Design review of a nanobody against a Methylobacter YqcC family protein

A lone phenylalanine was the only aromatic residue in the site on this YqcC family protein from Methylobacter, a largely helical patch of aliphatic side chains, prolines and scattered polar groups. All structures were computed, and every statement about binding is a prediction from a modeled interface, not a measurement.

Target sequence: MVCDKRQRIAELLFDVEVQLRRLNYWQVTVPSIEALSSGLPFSCDTLTFPQWLQFIFLPKMHNLIECSAPLPTACAITPYAKEYFKRTDAGVQTLLAHLNEIDTLLTDL

Starting nanobody: EVQLVESGGGLVQAGESLRLSCAASGSISGIFFMGWYRQPPGKQREGVAAILSNGLTAYAESVKGRFAISKANAKNTVYLQMNSLRPEDTAVYYCKVDDGDLDYWGQGTQVTVSS

Backbone model:
């Protein structure tokens, strides 16, 4: 059902937050404006991948959905996430699954 | 399609305060990020303060405790309260707005702090 894709993505964004909290990646301290101002993909020069999810990706996606604005059509989050977590044990499998489903839905838009 | 109007700059004495404002207008579908950047004389533009759509704020270390960013969502306006101003705060201050797709920049407003 095409009409449910944006709602499903919104649910997955919440599930990603739940996983970041459960895995103790959700931080209270906000990164500096310099760190938040990166122009590189995934803010790879200034933020860790969990920080990028928490402070860039989730707020941006929630905002786009709430405003009924166009969503990005190619994010390729899953390959980056798999590389970042390649030496992390089983605790991240659910997070990776959520990110993969988000990638799939965004690509199919 | 988005236009930014900055105001509030000027000449002040060290230790005084200024309040900058930036009003965003035009076809705005949603603002993810609003912030202030500055370019001191002869230097590169640097970040000063930002506020995200979820209300989180971030500051440059050099202005923490002296500057405060805030927004009025109903007016699509961001404010920068600058207290305890120092000569090194002298710069052109630029407003930036990010709607999740594109960055929009104001033309800048001059702030000059004399000793």
């Amino acid at each position: 059902m095409v009409c449910d894709k944006r709602q499903r993505i919104a649910e997955l964004l919440f599930d990603v937050e739940v996983q970041l909290r459960r895995l103790n990646y959700w931080q209270v301290t906000v990164p500096s404006i310099e760190a938040l101002s990166s122009g590189l993909p995934f803010s790879c020069d200034t933020l860790t991948f969990p920080q990028w999810l928490q402070f860039i990706f989730l707020p941006k996606m929630h905002n786009l959905i709430e405003c009924s604005a166009p969503l990005p059509t190619a994010c390729a989050i899953t390959p980056y996430a798999k590389e970042y977590f390649k030496r992390t044990d089983a605790g991240v499998q659910t997070l990776l699954a959520h990110l993969n489903e988000i990638d799939t839905l965004l690509t199919d838009l | 399609e988005v236009q930014l109007v900055e105001s509030g700059g000027g000449l002040v004495q060290a230790g005084e305060s200024l309040r900058l404002s930036c009003a965003a207008s035009g076809s705005i579908s949603g603002i993810f990020f609003m912030g202030w950047y500055r370019q001191p004389p002869g230097k590169q533009r640097e970040g000063v303060a930002a506020i995200l759509s979820n209300g989180l704020t971030a500051y440059a270390e050099s202005v923490k405790g002296r500057f405060a960013i805030s927004k009025a969502n109903a007016k699509n306006t961001v404010y920068l309260q600058m207290n305890s101003l120092r000569p090194e705060d002298t710069a052109v201050y630029y407003c930036k707005v990010d709607d999740g797709d594109l960055d929009y920049w104001g033309q800048g407003t001059q702030v000059t702090v004399s000793s």

Numbering runs sequentially along each chain, without an antibody scheme. At the start, binder Phe32 in CDR1 lay against target Ile56, Pro59 and Lys60, and framework Tyr37 hydrogen-bonded to target Ser37. In CDR2, Ala50 and Ala58 met target Ile33, Ser53 met target Asn63, Asn54 met target Pro59, and Leu56 rested on target Val30 and Phe55. Each step mutated the best design so far, called the parent.

The Ser53→Arg + Leu56→Phe + Tyr59→Lys variant was one to drop, predicted to bind far worse than the parent. Of these CDR2 residues, Ser53 had contacted target Asn63, Leu56 had covered target Val30 and Phe55, and Tyr59 had grazed target Ser32 and Ile33. The variant could not be placed reliably, and this step alone could not apportion the blame.

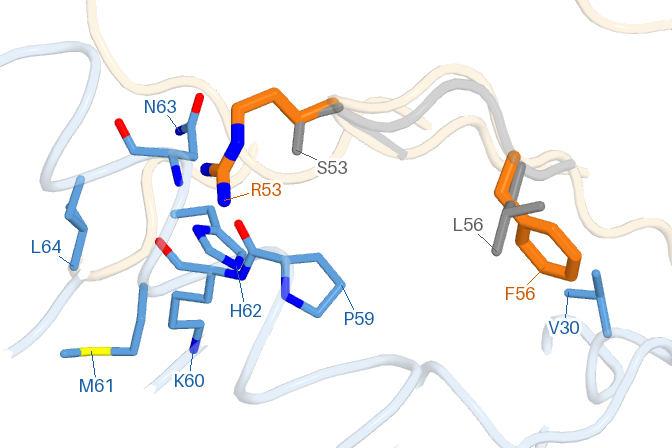
Leu56→Phe and Ser53→Arg laid onto the parent's pose near target Val30, Pro59 and Asn63, with old side chains gray, new ones orange and target residues blue. Throughout, dashed lines are the polar contacts of just the one model drawn; the discussion ignores those that don't recur across predictions.

What Leu56→Phe alone did to predicted binding, relative to the parent, was reduce it sharply. Leucine's packing against target Val30 and Phe55 gave way to a complex with no dependable arrangement. Both side chains are hydrophobic, so the larger, rigid ring probably fitted poorly, which could also have sufficed to cause the previous loss.

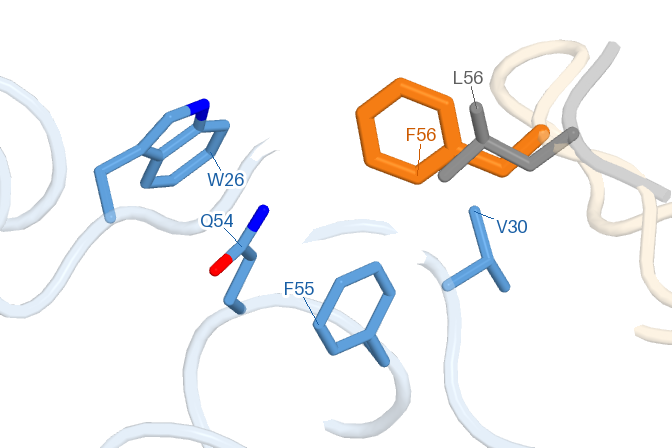
Leu56→Phe beside target Trp26, Val30, Gln54 and Phe55.

The computed affinity of Gly30→Ser + Asn54→Thr + Asp101→Asn seemed lower than the parent's. In CDR1, serine settled against target Cys67, where glycine had only brushed that residue and target Asn63. Binder Thr54 kept the contact with target Pro59, and Asn101 in CDR3 just reached target Pro70, whereas the aspartate had had no regular partner. These contacts did not explain the decline.

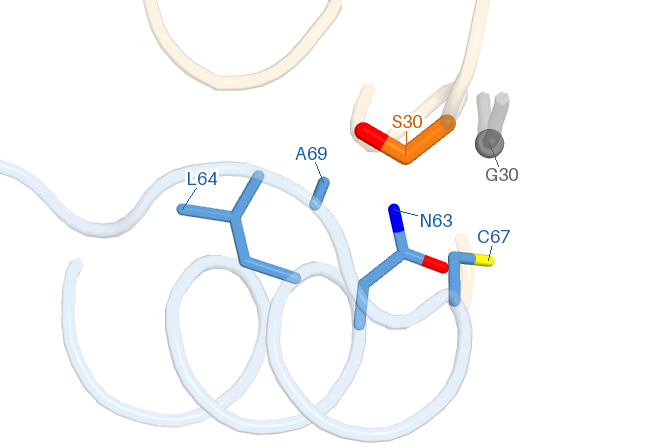
Gly30→Ser beside target Asn63, Leu64, Cys67 and Ala69.

Binding after Phe33→Leu was predicted to fall far below the parent's. This CDR1 phenylalanine had made no lasting contact with the target, yet its replacement left the nanobody's placement uncertain. An indirect effect on loop shape in this sequence was possible, but the contacts offered no answer.

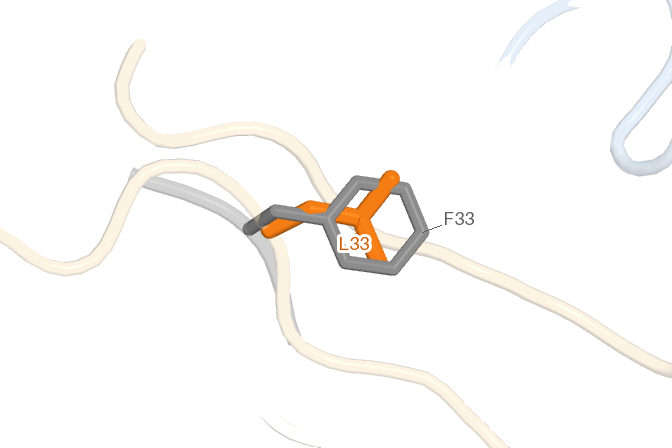
Phe33→Leu in the binder, with no target residue close enough to be drawn.

In the model, Phe33→Gly + Ala58→Thr + Asp103→Pro rendered the binder much less sticky toward the target than the parent. Only Ala58 had held a steady contact, with target Ile33, and no trustworthy complex emerged afterward. Glycine loosens a backbone and proline restricts it, so CDR1 or CDR3 may have changed shape, though no mutation was isolated.

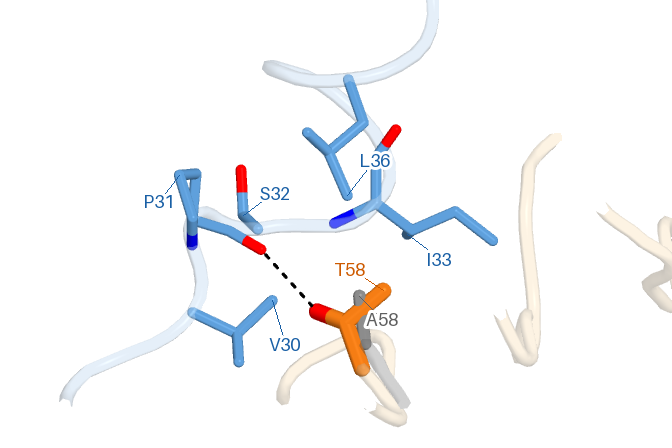
Ala58→Thr beside target Val30, Pro31, Ser32, Ile33 and Leu36.

The sequence containing Ala58→Val was expected to bind far more loosely than the parent. Alanine's methyl group had sat against target Ile33, while the valine variant found no convincing position. A branched, wholly nonpolar side chain apparently suited this spot poorly.

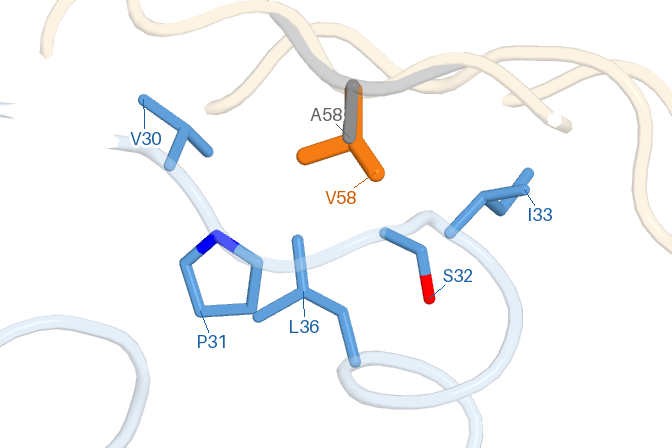
Ala58→Val laid onto the parent's pose near target Val30, Pro31 and Ile33.

The Gly30→Ala variant was a keeper, predicted to bind better than the parent. Glycine's glancing approach to target Asn63 and Cys67 became a packing contact with Cys67. The added methyl group plausibly suited that fairly nonpolar side chain, and may also have steadied CDR1. This variant became the parent.

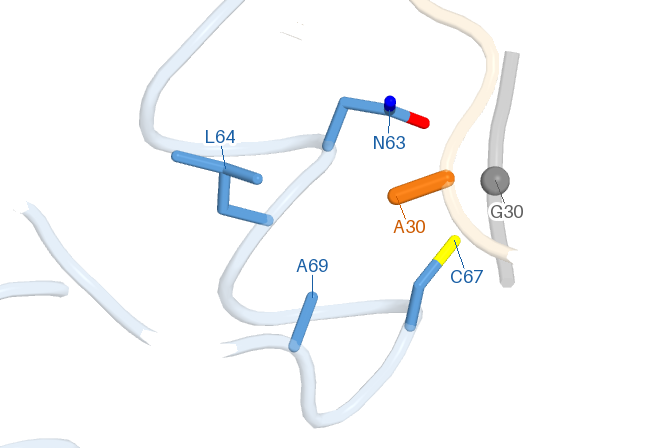
Gly30→Ala beside target Asn63, Leu64, Cys67 and Ala69.

What Phe32→Tyr + Phe33→Leu + Ala58→Thr did to modeled binding was improve it over the parent. Binder Tyr32 kept the ring's contacts with target Ile56, Pro59 and Lys60 and added a hydrogen bond to the backbone of target Phe55. Binder Thr58 retained target Ile33, reached target Val30 and hydrogen-bonded to the backbone of target Pro31. Binder Leu33, like the phenylalanine, had no steady target partner.

The new hydroxyls offered a likely explanation, since each engaged target backbone without sacrificing packing, but the credit could not be divided. Context mattered too: Phe33→Leu had been very costly alone, and Ala58→Thr had been part of a losing combination. All three mutations were carried forward.

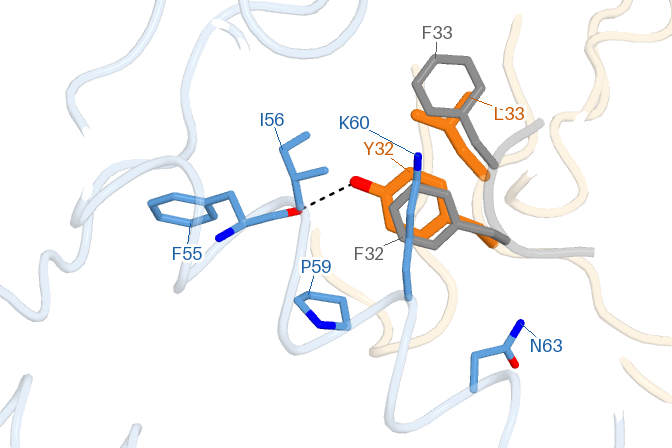
Phe32→Tyr and Phe33→Leu with target Phe55, Ile56, Pro59, Lys60 and Asn63.

The predicted affinity of Ser29→Phe seemed about the same as the parent's. The CDR1 serine had skimmed target Cys67 and Ala69, and the much larger ring merely skimmed Ala69. It apparently found little surface to bury at this edge, and serine stayed.

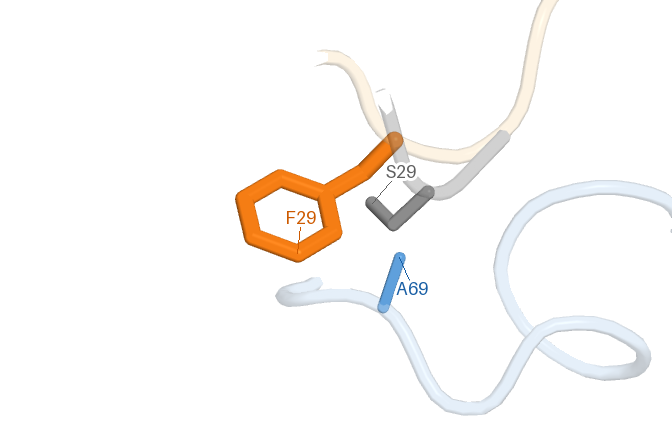
Ser29→Phe beside target Ala69.

Binding after Ala30→Gly was computed to be weaker than the parent's. The reversion gave up the packing against target Cys67 and left only a faint touch on target Asn63. This supported the value of the methyl group in a second background, and alanine was retained.

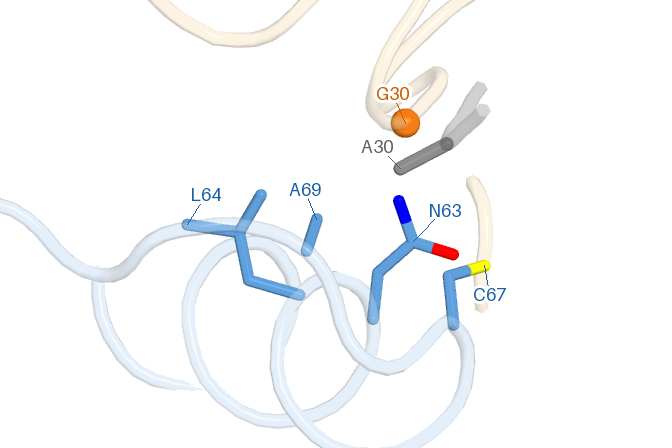
Ala30→Gly beside target Asn63, Leu64, Cys67 and Ala69.

As modeled, Leu56→Tyr made the binder less sticky than the parent. Tyrosine still lay against target Val30 and Phe55, and binder Asn54 regained a contact with target Pro59 that had faded in the parent, so the contacts alone did not account for the loss. Together with the phenylalanine result, it suggested that this patch preferred leucine's shape to a ring.

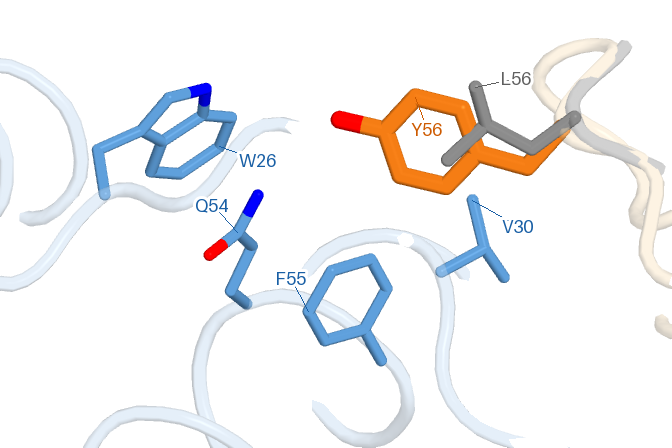
Leu56→Tyr beside target Trp26, Val30, Gln54 and Phe55.

The sequence containing Asn54→Trp was predicted to bind much more loosely than the parent. Asparagine had lightly touched target Pro59, and with tryptophan the complex had no reliable geometry. The indole may have been too bulky, or the CDR2 turn may have depended on a backbone shape that asparagine adopts more easily.

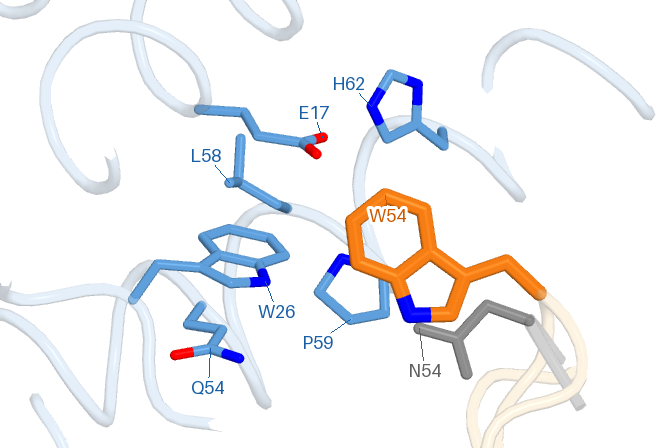
Asn54→Trp among target Trp26, Gln54, Leu58, Pro59 and His62.

The Thr58→Val variant was one to discard, with far worse expected binding than the parent. Valine lay against target Ser32 and Ile33 but lost both target Val30 and the hydrogen bond to the backbone of target Pro31. Because valine is nearly threonine's shape, with a methyl in place of the hydroxyl, the result pointed to that hydroxyl as important. It also agreed with the earlier loss from Ala58→Val.

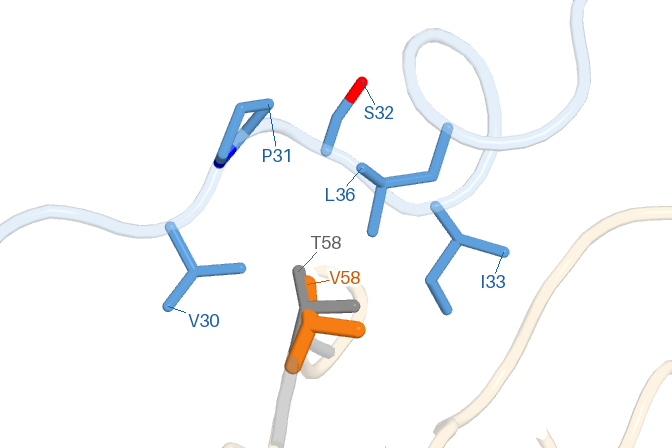
Thr58→Val beside target Val30, Pro31, Ser32, Ile33 and Leu36.

What Tyr32→Asp + Ser53→Tyr + Leu56→Ser did to predicted binding was cut it far below the parent's. The original residues had engaged target Val30, Phe55, Ile56, Pro59, Lys60 and Asn63, and the variant could not be positioned with confidence. Trading a ring and a leucine for small polar groups probably stripped away central packing, although added bulk at binder position 53 could also have contributed.

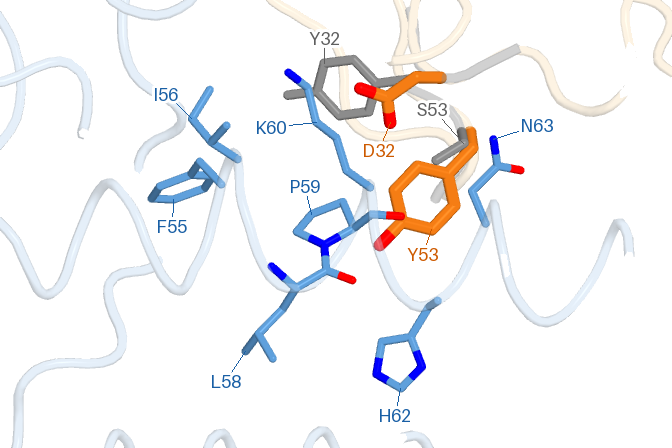
Tyr32→Asp and Ser53→Tyr laid onto the parent's pose near target Phe55, Ile56, Pro59, Lys60 and Asn63.

The modeled affinity of Tyr59→Phe appeared to match the parent's. Either ring only grazed target Ile33, suggesting that this hydroxyl mattered little. Binder Asn54 closed onto target Pro59 and the backbone of binder Gly100 hydrogen-bonded to target Lys60, but there was no clear net benefit, and the parent was kept.

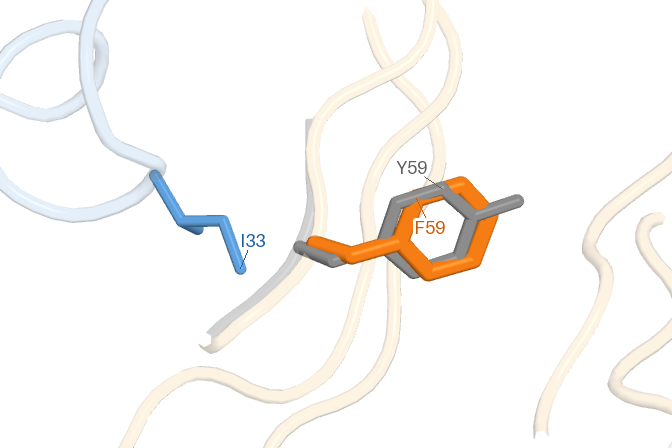
Tyr59→Phe beside target Ile33.

Binding after Gly100→Met was predicted to improve on the parent's. The CDR3 glycine had hardly reached target Lys60, whereas methionine laid its flexible, nonpolar chain against target Leu64. Elsewhere, binder Asp101 formed a salt bridge with target Lys60, binder Leu52 met target Leu36, and binder Asn54 gained packing against target Pro59 as binder Tyr32 lost it. The benefit may have come from both the hydrophobic contact and this wider adjustment, and the mutation was kept.

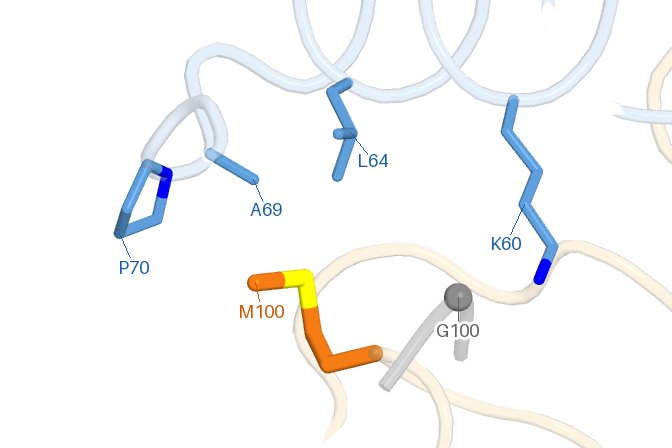
Gly100→Met beside target Lys60, Leu64, Ala69 and Pro70.

The best design overall carried Gly30→Ala + Phe32→Tyr + Phe33→Leu + Ala58→Thr + Gly100→Met. It was predicted to bind far better than the starting nanobody, and its interface was modeled with confidence.

Final sequence: EVQLVESGGGLVQAGESLRLSCAASGSISAIYLMGWYRQPPGKQREGVAAILSNGLTTYAESVKGRFAISKANAKNTVYLQMNSLRPEDTAVYYCKVDDMDLDYWGQGTQVTVSS

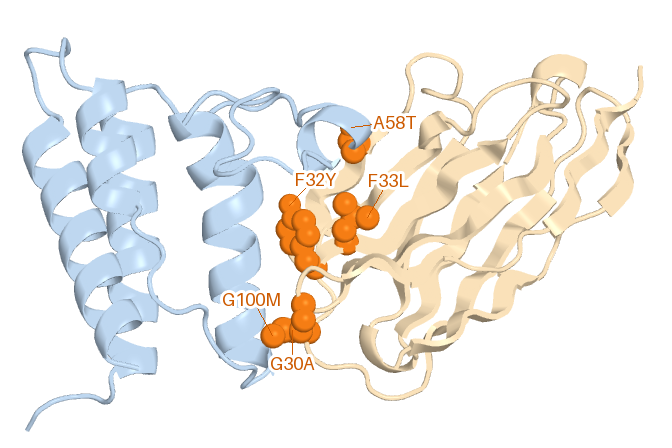
The whole final complex, with the target pale blue, the binder pale orange and the side chains that differ from the start as orange spheres.

The predictions favored a binder that combined well-fitted hydrophobic packing with hydrogen bonds to the target's backbone. In CDR2, that meant an aliphatic Leu56 against target Val30 and Phe55, and Thr58 against target Val30 and Ile33 with a bond to the backbone of target Pro31. In CDR1, it meant a small Ala30 against target Cys67, and Tyr32, adopted together with Leu33 and Thr58, bonding to the backbone of target Phe55 and resting on target Lys60. In CDR3, it meant a nonpolar Met100 on target Leu64 and an acidic Asp101 opposite target Lys60. Binder Ile31, Tyr37, Ala50 and Leu52 supplied further contacts but were never varied.

The predictions disfavored aromatic rings at binder position 56, valine at 58, tryptophan at 54 and glycine at 30, as well as the combination that put small polar residues at 32 and 56. Phenylalanine at the peripheral binder positions 29 and 59 added essentially nothing, while changes at binder position 33 called for caution, because leucine there was tolerated only in the company of other mutations.